Researcher: A proline, the second of two in a row, sits in a loop of our target, a WG repeat-containing protein from a Saprospiraceae bacterium. The binder facing it is a nanobody.

Target: MIDRQGNPRTGRPYDQLWYAGEDRWAAELGGRYGYLDTAGQEIVPLQFEQVYSFSEGRAPYQQEQLWGYLDPDGNLITPPQFGLAWSFQNGLARVAFFEGIGFIDRSGKMAIRPDFLDVRDYSEGLARMQR

Starting nanobody: EVQLVESGGGVVQPGGSLRLSCAASGSISNIDAMAWYRQAPGKQRELVALIISDGSTNSADSVKGRFTISRVNAKDTVYLQMNSLRPEDTALYYCYMFQTVNKIVYSYWGQGTLVTVSS

In silico complex, binder last:
């Protein structure tokens, strides 16, 4: 349960609480992160080392220094496998492996042709991908 | 309760090879990711190599081309083949497995196996 200021109504304050987009509030307690719905229910349990905001039905999560993606219901789209993970824009998300940068689609599969439709123009912040 | 058991560590000269193995005890199915981490004295634990459920692998730049992670799908066993070992590979090597059951994540760690590379 969350009041109109985004504070929990359960009588147990989280250490951090912020609006994470797509009707989800990110919450942190004791170094563990998850997500609440707008009614304050923990839809994604507080179990991750870090989370980011939702974009296009996906949000990055971190476990043991590796990033993966989950959906708003807490289903893992990918296991933790990326060294860095960015938000989805226009159906793709930039990810970094140990040695290189790539893009994944919303199902978590590596995109084969990031330049075939000029992905750099499509996601300007990602146009400077390492070559 | 699930426990990870590593083996294969030891003392080896530079340029040598070792093969680490890790097996899960108990009933553990549907492992989403398996990895090896290492921690040298005075340093932070770092990822060495990763294999995920679809068979895809990745490894740290410092070991790429020398170390290969693999798994046995019929068992929850993961291996790290370590070739062309260098003194800087000296560390305690930890097995890690990641599992999701009904949206709850579980992280399993082994106790570590020591690898010492010295002349």
């Amino acid at each position: 349960m969350i009041d109109r200021q985004g504070n929990p109504r359960t009588g147990r304050p989280y250490d951090q609480l912020w609006y994470a987009g797509e009707d989800r509030w990110a919450a942190e307690l004791g170094g563990r992160y998850g997500y609440l719905d707008t009614a304050g229910q923990e839809i994604v349990p507080l179990q991750f080392e870090q989370v980011y905001s939702f974009s296009e039905g996906r949000a990055p999560y971190q476990q043991e220094q590796l990033w993966g993606y989950l959906d708003p219901d807490g289903n893992l789209i990918t296991p933790p496998q990326f060294g860095l993970a960015w938000s989805f824009q226009n159906g793709l998300a930039r990810v970094a492996f140990f040695e290189g940068i790539g893009f994944i689609d919303r199902s978590g599969k590596m995109a084969i042709r990031p330049d075939f439709l000029d992905v750099r123009d499509y996601s300007e912040g990602l146009a400077r991908m390492q070559r | 309760e699930v426990q990870l058991v590593e083996s294969g560590g030891g003392v080896v000269q530079p340029g040598g090879s070792l093969r680490l193995s890790c097996a899960a005890s108990g009933s553990i199915s549907n492992i989403d990711a398996m990895a090896w981490y290492r921690q040298a004295p005075g340093k932070q634990r770092e990822l060495v190599a990763l294999i995920i459920s679809d068979g895809s692998t990745n490894s740290a730049d410092s070991v790429k081309g020398r170390f290969t992670i693999s798994r046995v799908n019929a068992k929850d066993t993961v291996y790290l083949q370590m070739n062309s070992l260098r003194p800087e590979d000296t560390a305690l090597y930890y097995c890690y497995m990641f599992q999701t059951v009904n949206k709850i994540v579980y992280s399993y760690w082994g106790q570590g196996t020591l690898v010492t590379v010295s002349s």

Modeller: All structures and outcomes here are computed, not measured. Numbering is sequential along each chain, with no antibody scheme, and residues are the binder's unless called the target's. Each variant is built on and compared with the reference, the best design so far.

Researcher: Ala33 in CDR1 grazes target Pro79 and Pro80. Would Ala33Leu help or hurt the interaction?

Modeller: Help greatly, by prediction, so this becomes the reference. Leu33 rests against target Pro80, probably filling space that alanine leaves beside that nonpolar ring.

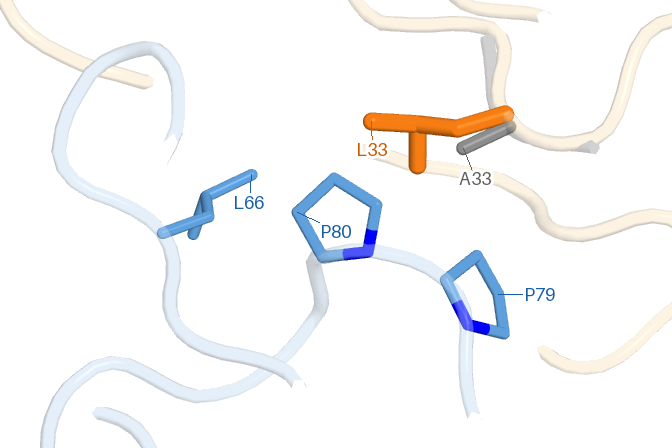
Ala33Leu near target Leu66, Pro79 and Pro80, with the old side chain gray, the new orange and target residues blue. In every panel, a dashed line is a polar contact in that particular model; some don't hold up in repeat predictions, and the text doesn't count them.

Researcher: Leu33 meets target Pro80, Asn58 in CDR2 target Phe97, and Tyr96 in CDR3 target Glu64. Would Leu33Val, Asn58Lys and Tyr96Phe strengthen the grip?

Modeller: No, the predicted grip weakens. Val33 shifts to target Pro79, Lys58 adds target Phe98, and Phe96 keeps its partner. Framework hydrogen bonds to target Glu64 and Gln65 disappear. No single swap can be blamed.

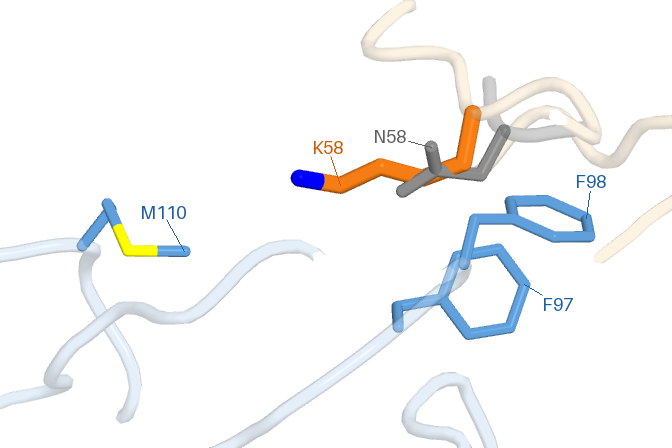
Asn58Lys near target Phe97, Phe98 and Met110.

Researcher: Ser107 in CDR3 hydrogen-bonds to target Gln63. What is your estimate for Ser107Lys with Leu33Ala and Asn58Arg?

Modeller: Binding weakens sharply, by this estimate. Lys107 gains a salt bridge to target Glu64 and Arg58 a hydrogen bond to target Gln81, but Ala33 has no lasting contact. Undoing the earlier gain probably contributes.

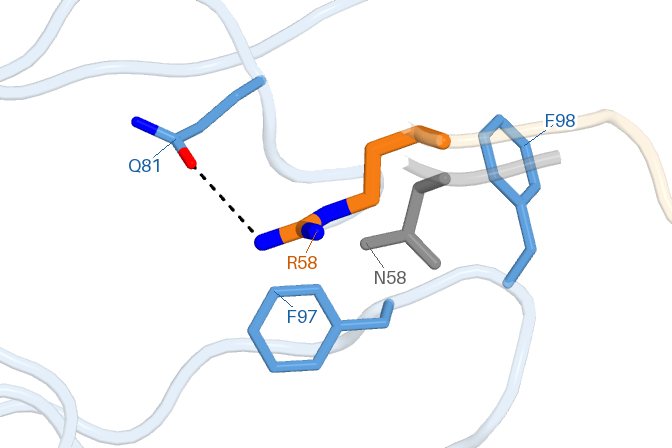
Asn58Arg near target Gln81, Phe97 and Phe98.

Researcher: The binder's own Phe98, in CDR3, lies against target Gln63, Leu76 and Pro80. Would Phe98Leu help or hurt?

Modeller: Hurt badly, in the prediction. Of those partners, Leu98 keeps only target Pro80. Being hydrophobic seems insufficient where a broad ring spans several residues.

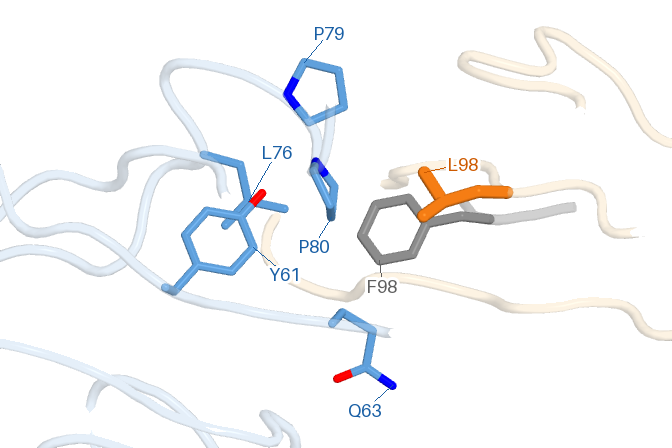
Phe98Leu near target Tyr61, Gln63, Leu76 and Pro80.

Researcher: Val105 in CDR3 touches target Gln47 and Phe48, and its backbone hydrogen-bonds to that glutamine. Would Val105Pro tighten the grip?

Modeller: No, the modelled grip weakens. Pro105 touches both and adds target Pro45, but positions 103 and 105 lose their backbone bonds to target Gln47. Proline lacks an amide hydrogen and constrains the backbone, which likely disrupts this pairing.

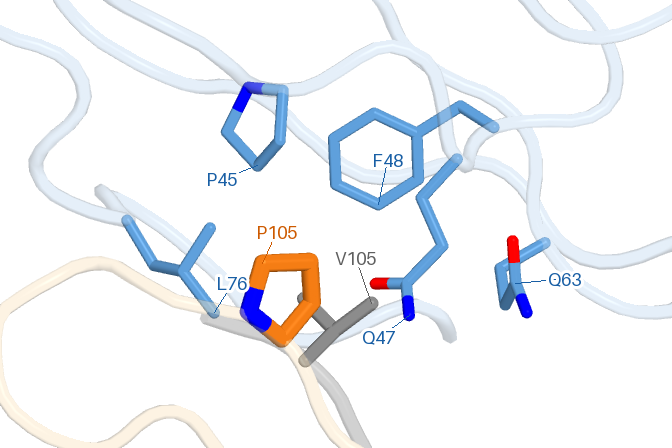
Val105Pro near target Pro45, Gln47 and Phe48.

Researcher: Back at the ring against target Gln63, Leu76 and Pro80, does Phe98Asn strengthen, weaken or preserve binding?

Modeller: Weakens, by this estimate. Asn98 hydrogen-bonds to the backbone of target Pro80, which may explain why it costs less than leucine, but the ring's packing is gone.

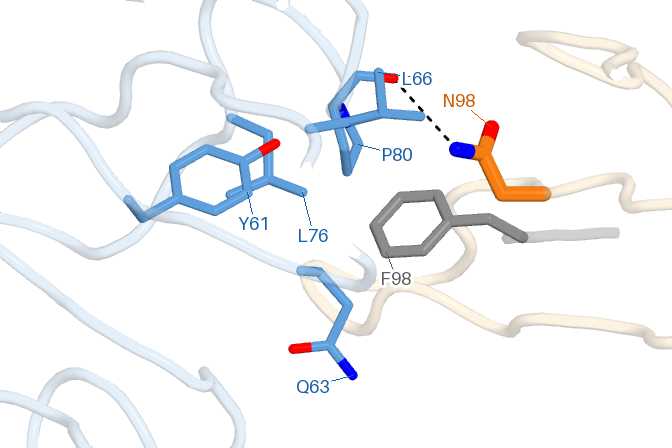
Phe98Asn near target Gln63, Leu76 and Pro80.

Researcher: Asp32 in CDR1 only brushes target Pro79. Would Asp32Ser help or hurt?

Modeller: Help, by prediction, and Ser32 joins Leu33 in the reference. It settles against target Pro79, whose nonpolar ring plausibly accepts a small neutral neighbour more readily than a charged one.

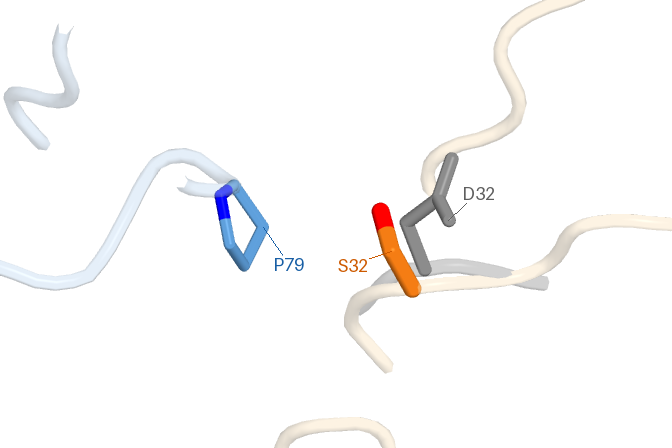
Asp32Ser near target Pro79.

Researcher: Ile52 in CDR2 contacts target Pro79 and Gln81, and Ile104 in CDR3 target Pro45. Would Ile52Thr, Ile104Leu and the reversal Ser32Asp strengthen the grip?

Modeller: No, it is predicted to be far weaker. Leu104 keeps its partner, but Thr52 leaves target Pro79, Asp32 hardly reaches it, and Leu33 loses target Pro80. Uncovering the prolines may be the shared cost.

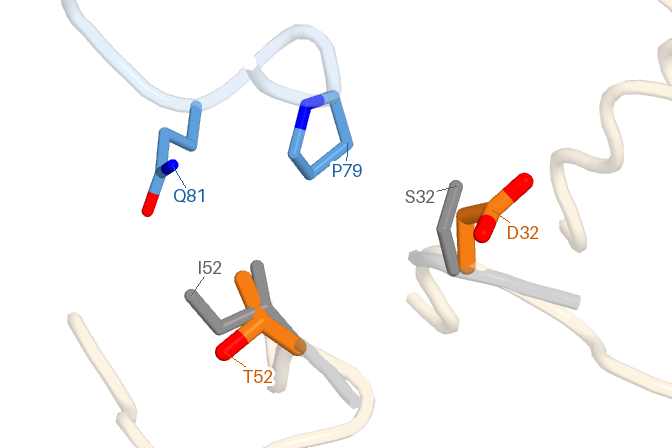
Ile52Thr and Ser32Asp near target Pro79 and Gln81.

Researcher: In CDR3, Tyr96 meets target Glu64, Thr100 target Leu76, and Val105 target Gln47 and Phe48. Your estimate for Tyr96Asn, Thr100Asn and Val105Ala?

Modeller: Much weaker predicted binding. Asn100 keeps its contact, but Asn96 has no stable partner and Ala105 retains only its backbone bond. The smaller side chains probably give up too much packing between them.

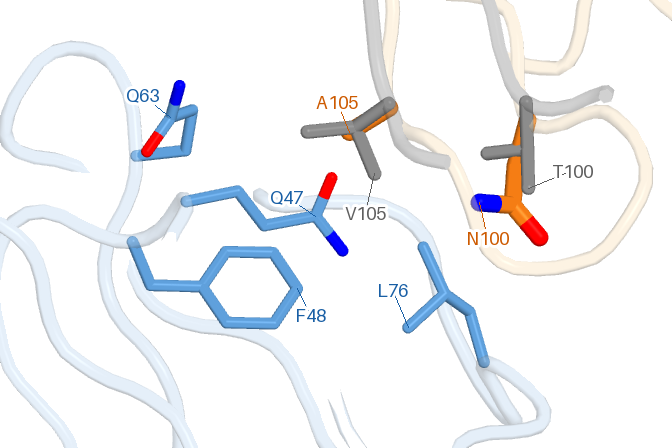
Val105Ala and Thr100Asn near target Gln47, Phe48 and Leu76.

Researcher: Leu33 touches target Pro80, and Leu50 in CDR2 target Leu66, Gln81 and Phe97. Lys103 in CDR3 hydrogen-bonds to target Gln47 and Asp73. Would Leu33Phe, Leu50Ile and Lys103Arg help or hurt?

Modeller: Hurt considerably, as modelled. Phe33 adds target Leu66, while Ile50 keeps only target Gln81. Arg103 preserves the hydrogen bonds but packs less. Poorer fit at 33 or 50 is plausible, though neither is isolated.

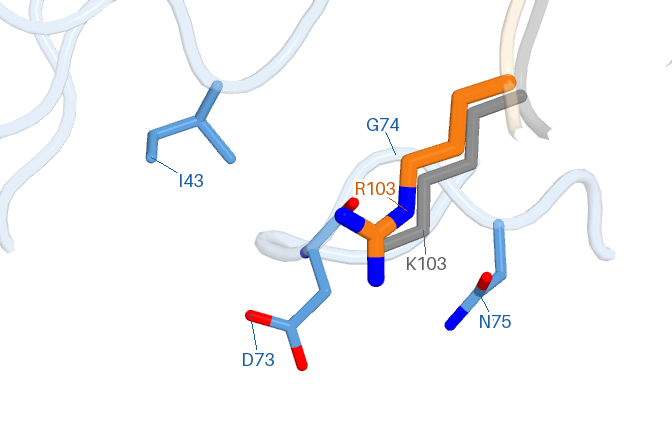
Lys103Arg near target Ile43, Asp73, Gly74 and Asn75.

Researcher: Asn58 meets target Phe97, Phe98 spans target Gln63, Leu76 and Pro80, and Lys103 lies along target Asp73 and Gly74. Would Asn58Phe, Phe98Tyr and Lys103Tyr strengthen the grip?

Modeller: No, the prediction is far worse. This variant cannot be placed reliably on the target, so contacts cannot explain the result.

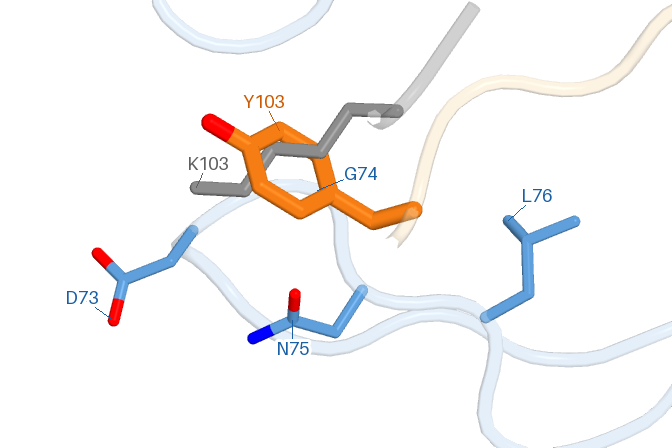
Lys103Tyr near target Asp73, Gly74, Asn75 and Leu76, with the variant laid onto the reference's pose.

Researcher: Leu33 meets target Pro80 and Thr100 target Leu76, while Ser59 in CDR2 grazes target Phe98. Do Leu33Met, Ser59Trp and Thr100Leu strengthen, weaken or preserve binding?

Modeller: They strengthen it, by this estimate, and all three enter the reference. Met33 covers both target prolines, Leu100 stays on target Leu76, and Trp59 only skims target Phe97, Phe98 and Glu99. Binder Phe98 gains target Pro79, and Arg45 forms a salt bridge with target Glu64. Flexible methionine may fit the prolines well, but the credit belongs to the set.

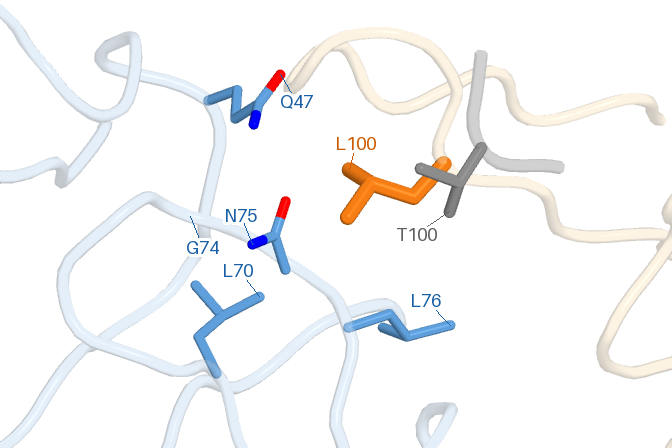
Thr100Leu near target Gln47, Leu70 and Leu76.

Researcher: With Met33 across target Pro79 and Pro80, would Met33Asn help or hurt?

Modeller: Hurt greatly, by prediction. Asn33 touches target Pro79 and hydrogen-bonds to the backbone of target Pro80, while the new Arg45 and binder Phe98 contacts vanish. A polar bond apparently cannot replace nonpolar coverage here.

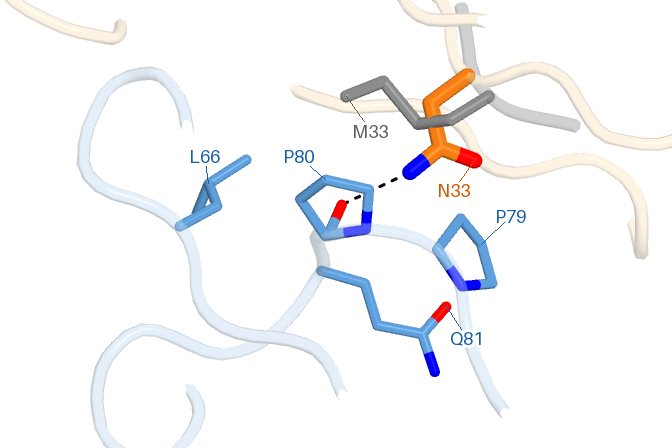
Met33Asn near target Leu66, Pro79, Pro80 and Gln81.

Researcher: Leu50 now rests on target Leu66 and Gln81. Would Leu50Phe strengthen the grip?

Modeller: No, predicted binding stays roughly where it was, so leucine remains. Phe50 adds target Phe97, but binder Phe98 loses target Pro79, perhaps an even trade.

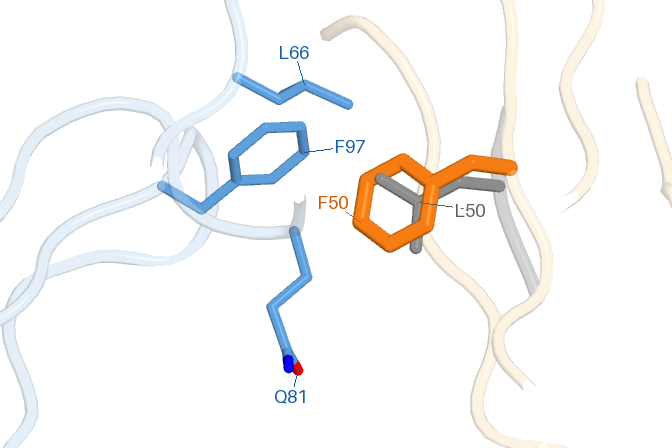
Leu50Phe near target Leu66, Gln81 and Phe97.

Researcher: Val105 still meets target Gln47 and Phe48. Your estimate for Val105Leu?

Modeller: Binding is preserved, by this estimate, and valine stays. Leu105 keeps the packing and backbone bond and also reaches target Gln63, which seems to add little.

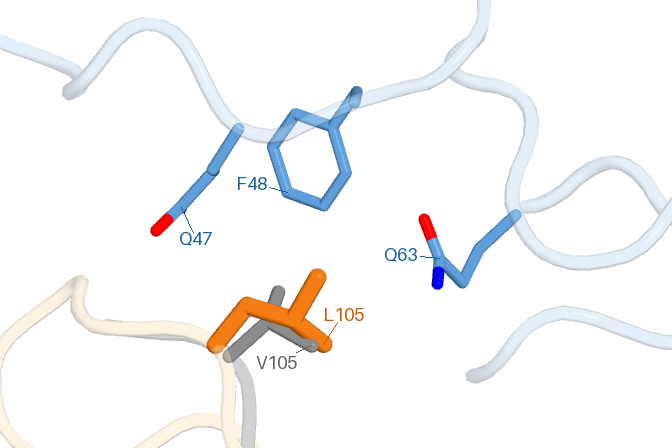
Val105Leu near target Gln47, Phe48 and Gln63.

Researcher: Leu100 sits against target Leu76. Would Leu100Ser help or hurt?

Modeller: Neither, really, as modelled, so the reference stands. Ser100 keeps that contact, though Ser107 loses its bond to target Gln63. This suggests Leu100 contributes little to the earlier combined gain.

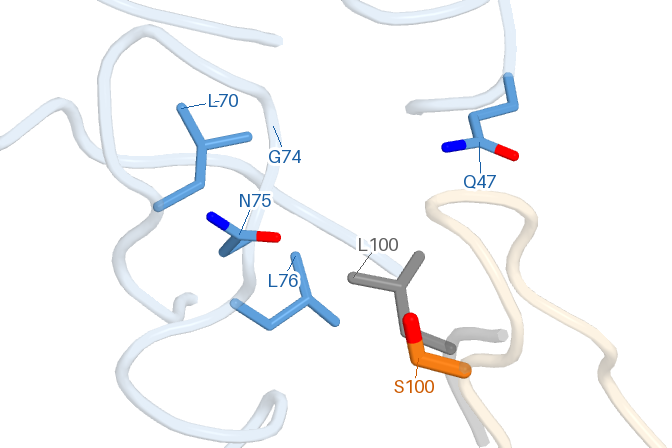
Leu100Ser near target Gln47, Leu70 and Leu76.

Researcher: Ser32 touches target Pro79, Met33 both prolines, and Phe98 those plus target Gln63 and Leu76. Would Ser32Asp, Met33Val and Phe98Tyr strengthen the grip?

Modeller: No, the computed grip is far weaker. Tyr98 hydrogen-bonds to target Tyr61 but leaves target Leu76 and Pro79. Val33 misses target Pro80, and Asp32 makes only glancing contact. Lost packing is the likely cause, with no swap singled out.

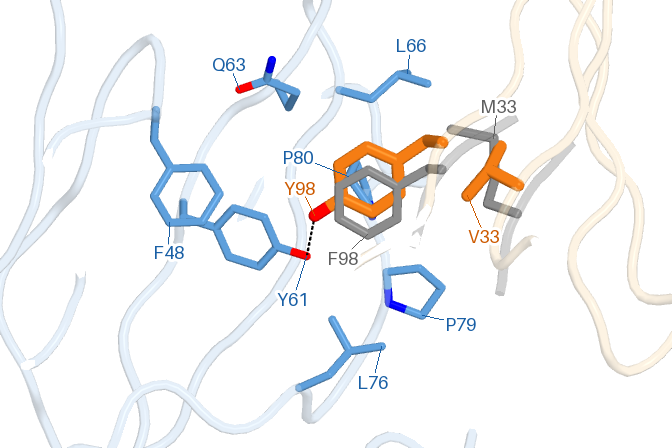
Phe98Tyr and Met33Val near target Tyr61, Leu76, Pro79 and Pro80.

Researcher: Which design comes out best overall?

Modeller: The one carrying Asp32Ser, Ala33Met, Ser59Trp and Thr100Leu. It is predicted to bind far better than the start, with a confidently modelled interface.

Final nanobody: EVQLVESGGGVVQPGGSLRLSCAASGSISNISMMAWYRQAPGKQRELVALIISDGSTNWADSVKGRFTISRVNAKDTVYLQMNSLRPEDTALYYCYMFQLVNKIVYSYWGQGTLVTVSS

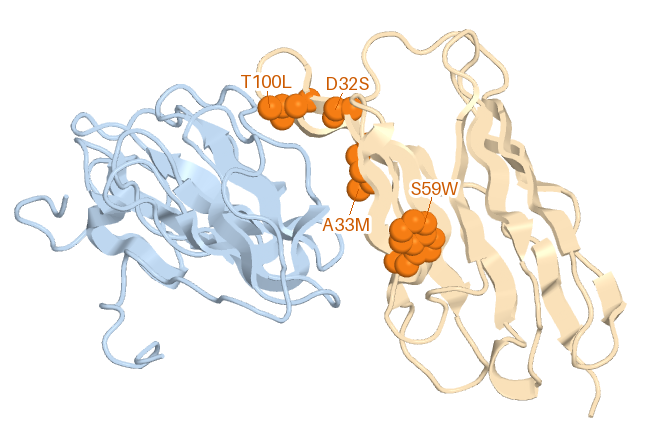
The final complex, with the target pale blue, the binder pale orange and side chains that differ from the start as orange spheres.

Researcher: What does this target want from a binder?

Modeller: The predictions favor nonpolar coverage of target Pro79 and Pro80: methionine or leucine at 33 and phenylalanine at 98, with small, neutral serine at 32 and Ile52 alongside. They also favor valine or leucine at 105, with the CDR3 backbone bonded to target Gln47. Tyr37, Arg45, Tyr96 and Trp109 surround target Glu64, though none is varied alone. Position 50 tolerates phenylalanine, and 100 tolerates serine.

They argue against aspartate at 32, alanine or asparagine at 33, leucine or asparagine at 98, and proline at 105. Giving up packing on the target prolines for a new hydrogen bond is consistently predicted to be a poor trade.